Designing a minibinder against a pyridoxamine 5'-phosphate oxidase domain protein

How can a small protein cover a surface where oily and aromatic side chains lie among charged ones? Burying the former is favorable, but taking water from a charge without supplying a partner is costly. The target posing this problem is a pyridoxamine 5'-phosphate oxidase N-terminal domain-containing protein from Bacteria candidate phyla.

Target sequence: MDSQELKSLVSNYLSTQKLMSLATFSDTPWIANLYYVHDSDLNLYFVSKAWREHSKAIDINPNVAVAIADSHQPIYLPQKGIQLHGTAQKIKSIKKLEWMFNMWNKLITEGQGEKMEDPKKFIDAAVSNVYKISPKRIKFFNTQLWPKEQFQILDLAD

Starting 65-residue minibinder: DDELAGLSEENYTTLFIMVLRDMYDDEDDPGIKKLILESAADYAKKESPELYAAAKKYAAAAEKQ

This is the structural model for those sequences.
């Protein structure tokens, strides 16, 4: 199958789901169910606190795996799902930092909270982190499209 | 460098809502909690009627606490 066509099929499937199971590993494997969004390059994004098990694990070991499937999928119908591995990292986008800083200062004006002088300090105070998962290899299961092969592989490392 | 450049407008809006929801969970002041949810709703209004409706519902529930 053409790589671009497979990428479109994966993107369409990702749009039909809302939760991912994220596997992380530092000392021990851990798994968390997290809401996600994806971009045109099939990167996944999620929001979490710095003190969560998966967040702490990513700080030590950025290698992750993800599974995405519909938990109500009937066993007698064609099966669909995604399995992938890749790397996760905390986003350091300047636009996100500025946006969060401006929102916080607006809320302080209306709600009497403590003012923040530096957007990076706001993010570093572990209020909310945005993480990006960059897939290296995606296995897309779809037994309706591929009754014999059952899946196709999309390699994204490059 | 915009690490978010590949997001569709809808998915960017959803990510923004996810961040505001996460800030909501940390906030103790009921008035600020309500403002966070209303800001999320106003931001989502153009991009997703479903997200807009959900945000308004959560803002109303937070006001009752």
């Amino acid at each position: 199958m053409d790589s671009q066509e497979l990428k479109s099929l994966v993107s369409n499937y990702l749009s039909t789901q809302k939760l991912m199971s994220l596997a992380t590993f530092s000392d021990t494997p851990w798994i968390a169910n997290l809401y996600y969004v994806h971009d045109s390059d099939l990167n996944l994004y999620f929001v979490s606190k710095a003190w969560r098990e998966h967040s702490k694990a990513i700080d030590i070991n950025p290698n992750v795996a993800v599974a995405i499937a519909d938990s109500h999928q009937p066993i007698y119908l064609p099966q669909k799902g995604i399995q992938l591995h890749g790397t996760a990292q905390k986003i350091k986008s300047i636009k996100k930092l500025e946006w969060m800083f401006n929102m916080w200062n607006k809320l302080i004006t209306e709600g009497q909270g403590e003012k923040m002088e530096d957007p990076k300090k706001f993010i570093d105070a572990a209020v909310s982190n945005v993480y990006k998962i960059s897939p290296k290899r995606i296995k897309f299961f779809n037994t309706q499209l591929w009754p014999k092969e059952q899946f196709q592989i999309l390699d994204l490392a490059d | 460098d915009d690490e978010l450049a590949g997001l569709s407008e809808e998915n960017y809006t959803t990510l923004f809502i996810m961040v505001l929801r996460d800030m909501y969970d940390d906030e103790d002041d009921p008035g600020i909690k309500k403002l966070i949810l209303e800001s999320a709703a106003d931001y989502a209004k153009k991009e997703s009627p479903e997200l807009y409706a959900a945000a308004k519902k959560y803002a109303a529930a937070a006001e009752k606490q």

All structures and outcomes here are computational estimates, with nothing measured. Each trial mutates the current lead, initially the starting binder, and mutations carry forward only when a variant takes its place.

1. What does D26E do at the end of the binder's first helix? Prediction: It is harmless, with no gain. Asp26 forms a salt bridge with target Lys49. The longer glutamate still touches Lys49, reaches target Trp51 and pairs with target Arg52, apparently trading one salt bridge for an equivalent.

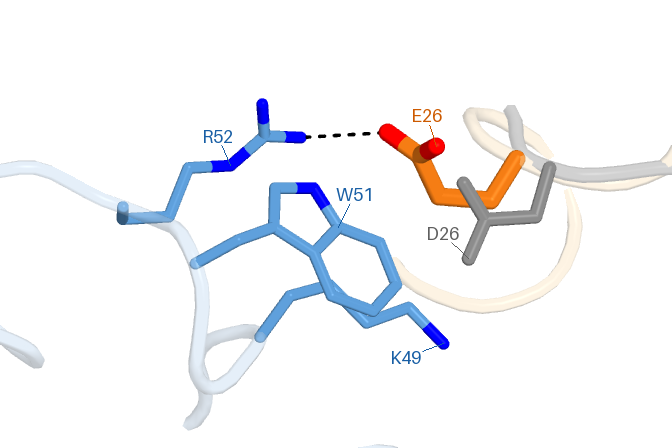
D26E near Lys49, Trp51 and Arg52, with the old binder laid onto the new pose, the old side chain gray, the new one orange and target residues blue. Only one of the repeated predictions is pictured each time, with dashes for its possible hydrogen bonds; a bond that most other predictions lack is treated as absent in the text.

2. How does L7R fare in the binder's opening loop? Prediction: It underperforms badly in silico. Leu7 rests against target Asp39 and Tyr45, whereas the arginine variant cannot be placed reliably. Despite the nearby acid, this spot seems to prefer a nonpolar side chain.

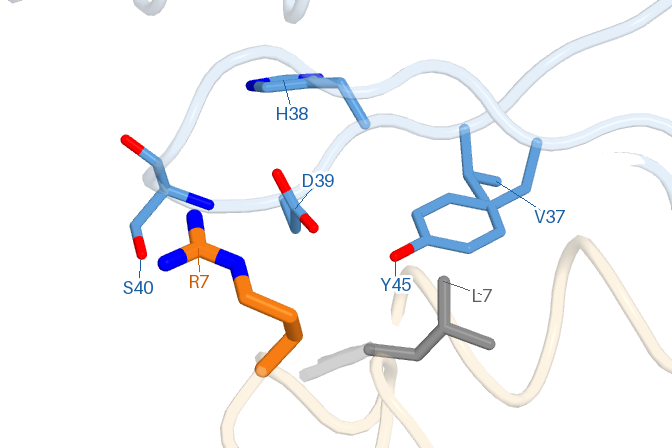
L7R beside target Asp39 and Tyr45.

3. What follows from E3D in that loop, plus I32V and S39K in the second helix? Prediction: Together they are harmless. Asp3 retains a backbone hydrogen bond to target Tyr45 and contact with Ile91, but drops the bond to target Lys92. Val32 and Lys39 newly meet target Trp104 and Met103, respectively, without net benefit.

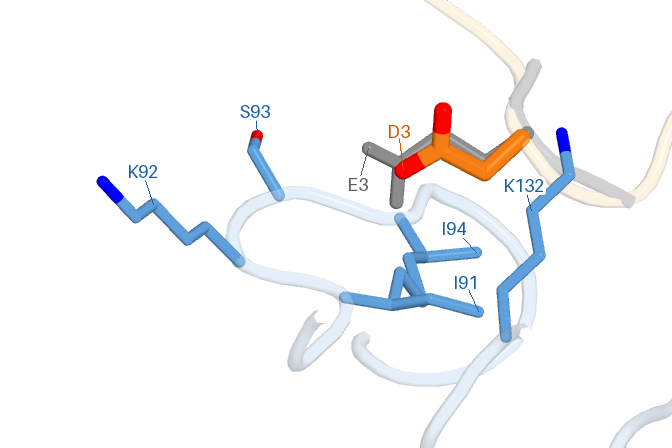
E3D near target Ile91, Lys92 and Lys132.

4. Do E9P in the first helix and L35A in the second matter? Prediction: Performance is about the same. Neither original residue touches the target steadily. Pro9 stays clear and Ala35 only grazes target Leu107, so little seems to be at stake.

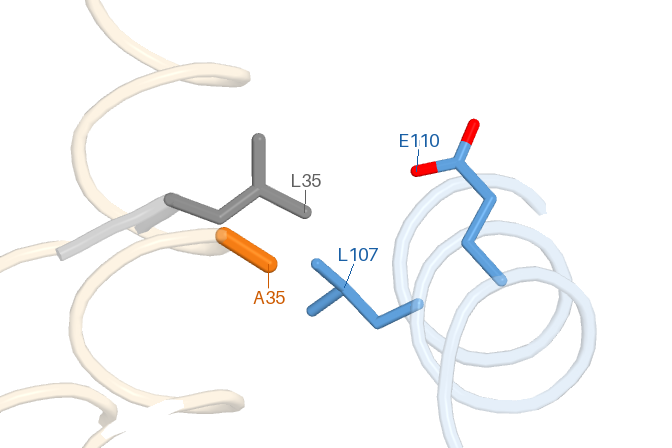
L35A near target Leu107 and Glu110.

5. What about S39L in the second helix? Prediction: The mutation is harmless. Serine has no steady partner, while leucine meets target Trp104. The binder shifts, its Phe16 gaining target Leu97 as its Val19 leaves target Val47 and Met100, and these changes may cancel.

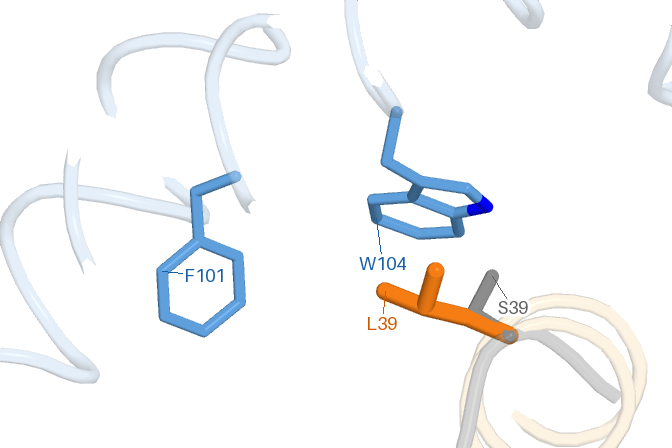
S39L near target Phe101 and Trp104, with the old binder laid onto the new pose.

6. How do L4A and G6N in the opening loop perform? Prediction: The pair outperforms the start in silico and becomes the current lead. Ala4 keeps leucine's contact with target Tyr45 and adds Ile94. Asn6 preserves glycine's backbone bond with target Ser40, touches target Asp39 and hydrogen-bonds to Asp41. The binder also shifts, and this trial alone cannot divide the credit.

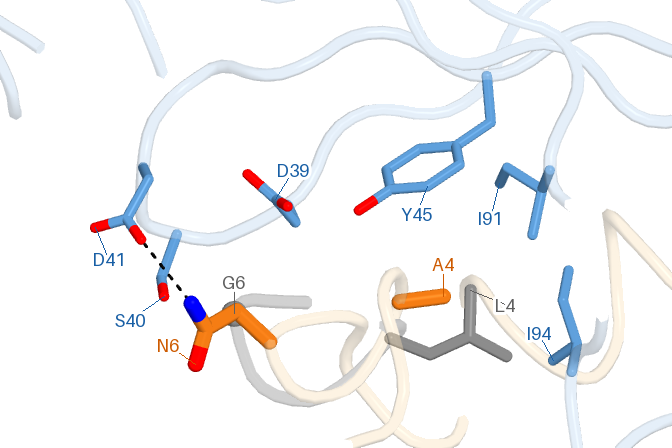
G6N and L4A among target Asp39, Ser40, Asp41, Tyr45 and Ile94.

7. What happens on reverting with N6G? Prediction: It is harmless, and the current lead stays. Contacts with target Asp39 and Asp41 vanish, while the backbone bond to target Ser40 survives. The previous gain therefore probably comes from Ala4, whose small size may let the loop settle differently.

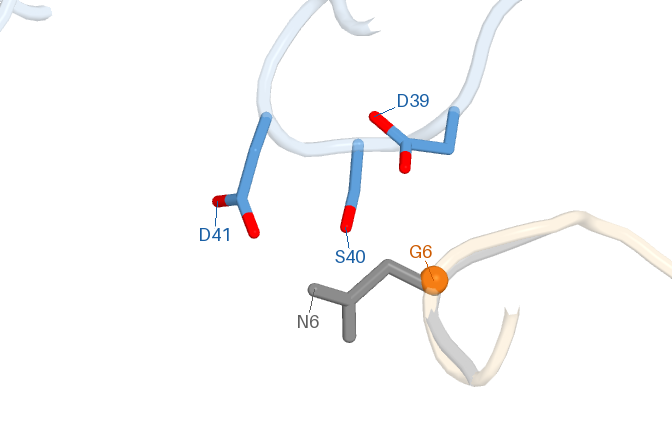
N6G beside target Asp39, Ser40 and Asp41.

8. And if N6G accompanies L20V and D26G in the first helix? Prediction: The combination is very helpful and becomes the current lead. The binder moves, position 20 switches from target Trp104 to Trp99, and binder Phe16 joins it against that ring. Gly6 keeps its backbone bond, while Gly26 gives up the salt bridge to target Lys49. Better nonpolar packing may outweigh that loss, but the roles of L20V and D26G cannot be separated.

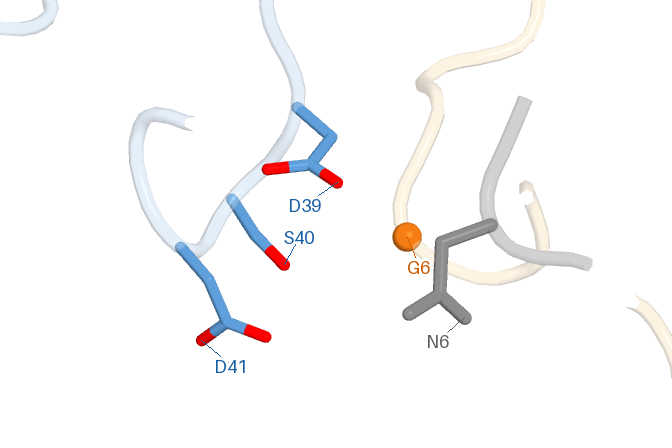
N6G with target Asp39, Ser40 and Asp41.

9. What does reversing a loop charge with E3R do? Prediction: It is very harmful. Glu3 lies against target Ile91 and hydrogen-bonds with target Lys92 and Lys132. Arginine loses all of this and sits by target Lys95, where the positive charges probably repel.

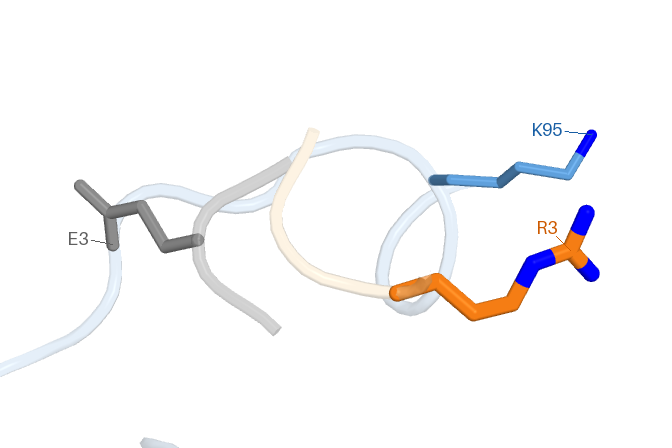
E3R near target Lys95, with the old binder laid onto the new pose.

10. How do Y12M and D22Y fare in the first helix? Prediction: They underperform in silico. Met12 touches target Ile94 and Lys96 but lacks tyrosine's bond to the Lys96 backbone. Tyr22 stays against target Val47 while forfeiting aspartate's salt bridge to target Lys49 and hydrogen bond to Ser128. Losing the acid is a plausible cause, though it is not tested alone.

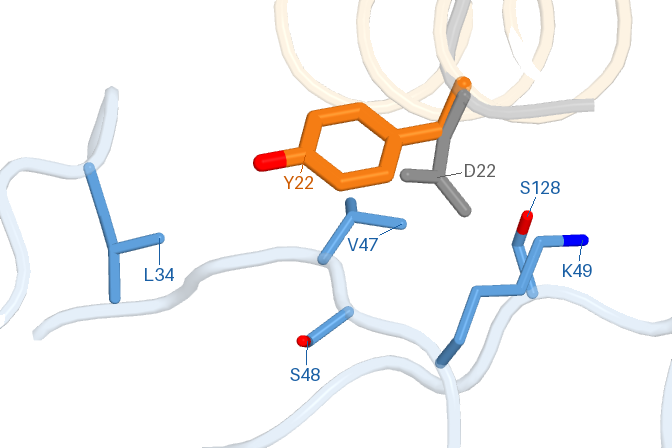
D22Y near target Val47, Ser48, Lys49 and Ser128.

11. What is the effect of F16L, midway along the first helix? Prediction: It is harmful. Phe16 leans on target Trp99, whereas leucine contacts target Lys96 and Leu97 instead. Both are hydrophobic, which suggests that the ring's reach and flat shape matter.

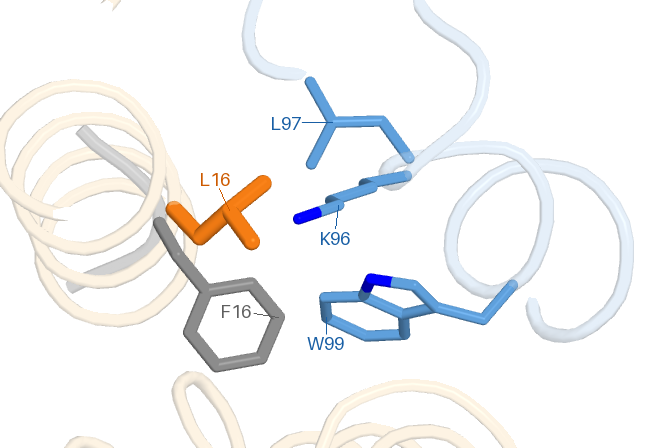
F16L among target Lys96, Leu97 and Trp99.

12. What comes of E3L in the loop with L15Y and D22F in the first helix? Prediction: The set is very harmful, and no reliable binding arrangement emerges. It removes the hydrogen-bonding acids Glu3 and Asp22 and enlarges Leu15, which fits against target Val37, Tyr45 and Val130. Lost polar pairing, crowding or both could be responsible.

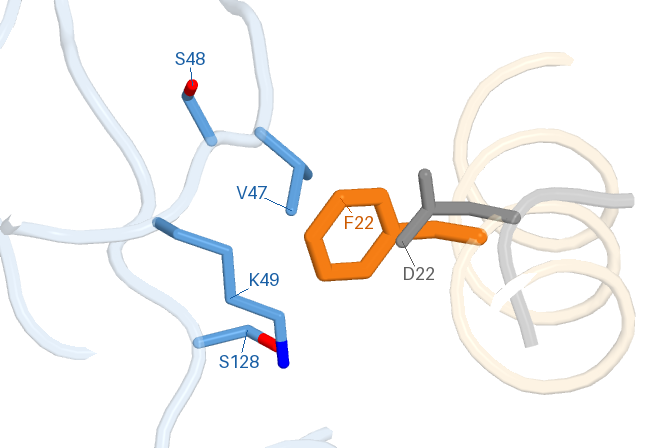
D22F near target Val47, Lys49 and Ser128.

13. How does the first helix respond to F16I with R21F? Prediction: The variant underperforms by a wide margin in silico. Like leucine, Ile16 exchanges target Trp99 for Lys96 and Leu97, and binder Val20 loses that tryptophan too. Phe21 lacks arginine's contact with target Tyr35, so either mutation may contribute.

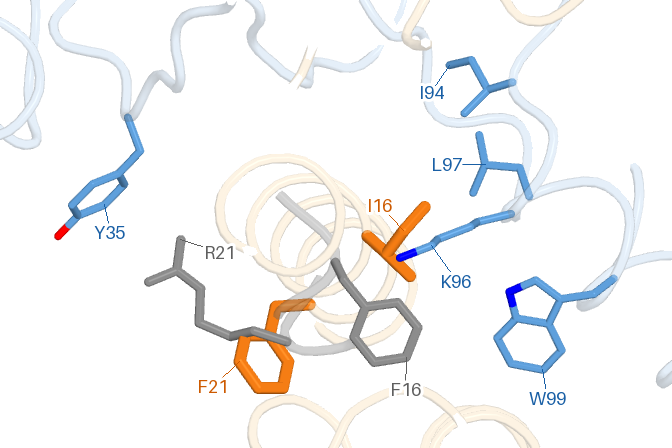
F16I and R21F with target Tyr35, Lys96, Leu97 and Trp99.

14. What does removing a first-helix hydroxyl with Y12F do? Prediction: It is helpful, and the variant becomes the current lead. The ring remains against target Lys96 but no longer bonds to its backbone. Binder Glu47 gains a salt bridge with that lysine, and binder Val19 and Glu27 reach target Leu97 and Trp104, respectively. These adjustments may more than repay the lost bond.

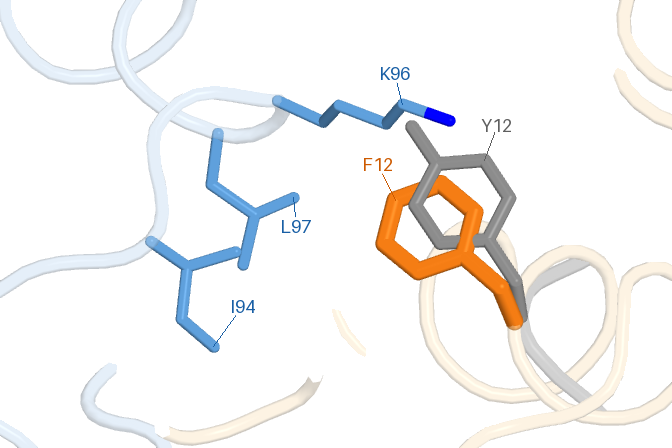
Y12F beside target Ile94, Lys96 and Leu97.

15. What happens with E3W in the loop and M18W in the first helix? Prediction: Together they are very harmful. Trp3 touches more of the target but loses glutamate's hydrogen bonds with target Lys92 and Lys132. Trp18 trades methionine's contact with target Phe46 for Val37. The bulk may unseat neighbors, since binder Ala4 and Leu15 lose target Ile94 and Val37, respectively.

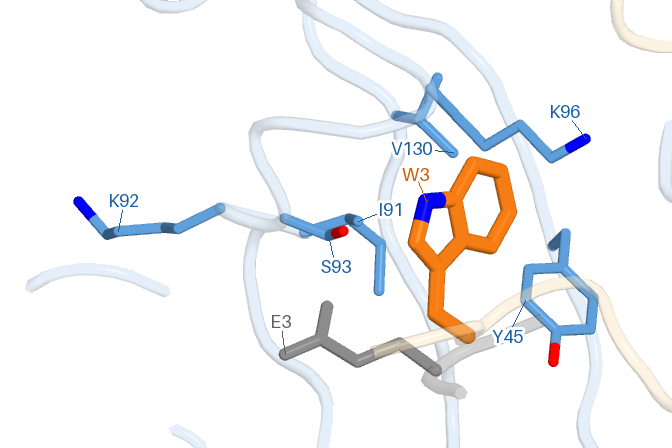
E3W among target Tyr45, Ile91, Lys92, Lys96 and Val130.

16. How does R21Y in the first helix combine with I32T and I36V in the second? Prediction: The trio underperforms in silico. Position 21 again loses target Tyr35. The isoleucines cover target Met103, Trp104 and Leu107, but Thr32 only brushes target Leu107 and Gln112, and Val36 scarcely reaches target Met103. Thinner hydrophobic cover is one likely contributor.

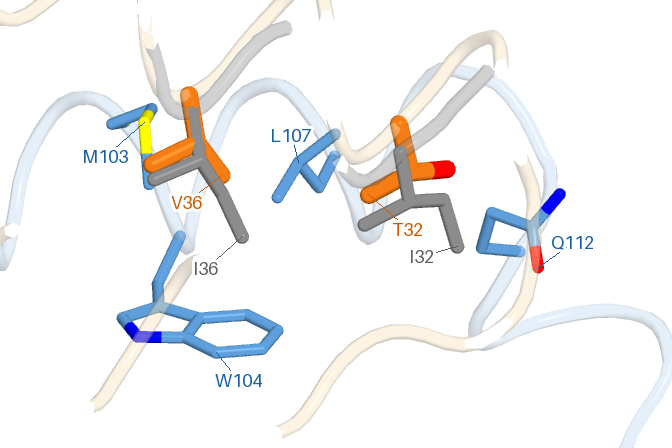
I32T and I36V near target Met103, Trp104, Leu107 and Gln112.

17. What do N11I, R21M and M23V do along the first helix? Prediction: They are very harmful, leaving the binder without a dependable placement. In the current lead, Asn11 bonds to the backbone of target His38, Arg21 meets target Tyr35, and Met23 nestles among target Trp99, Met100, Met103 and Trp104. Isoleucine's side chain cannot hydrogen-bond and valine has less reach, but no single cause is isolated.

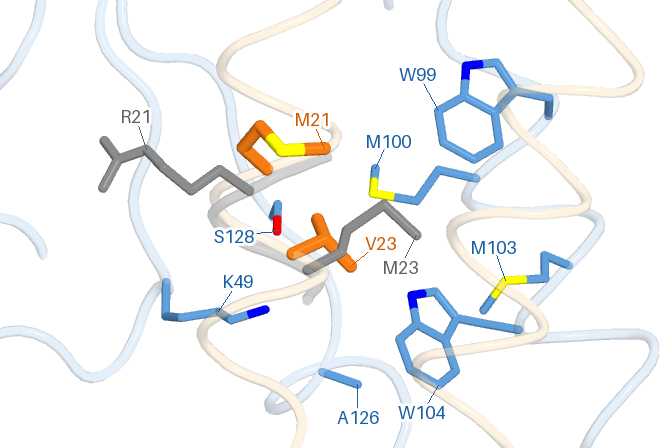
M23V and R21M near target Lys49, Trp99, Met103 and Trp104, with the variant laid onto the earlier design's pose.

The best design comes from trial 14 and carries L4A, Y12F, L20V and D26G. It far outperforms the start in silico, with a confidently predicted interface.

Final sequence: DDEAAGLSEENFTTLFIMVVRDMYDGEDDPGIKKLILESAADYAKKESPELYAAAKKYAAAAEKQ

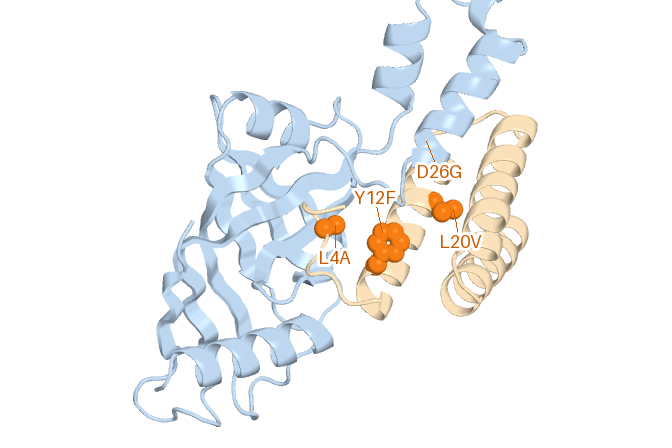
The final complex, with the target pale blue, the binder pale orange and side chains that differ from the start as orange spheres.

What does this target want from a binder? The predictions favor a nonpolar face with well-placed polar partners. Binder Leu7, Leu15 and Met18 cover the target's strands, while binder Phe16, Val20, Met23, Ile32 and Ile36 cover the target helix bearing Trp99 and Trp104. Single mutations support leucine at binder position 7, phenylalanine at 12 and 16, and an acid over a base at 3, and the reversion points to a small residue at 4. Evidence for keeping binder Asp22 opposite target Lys49 and Ser128, along with binder Asn11 and Arg21, comes only from combined mutations. Binder positions 6, 26 and 39 tolerate some variety.

The predictions disfavor arginine at binder position 3 or 7 and an aliphatic residue at 16. Less certainly, they argue against aromatic replacements at 3, 15, 18, 21 and 22, and against shorter side chains at 23, 32 and 36.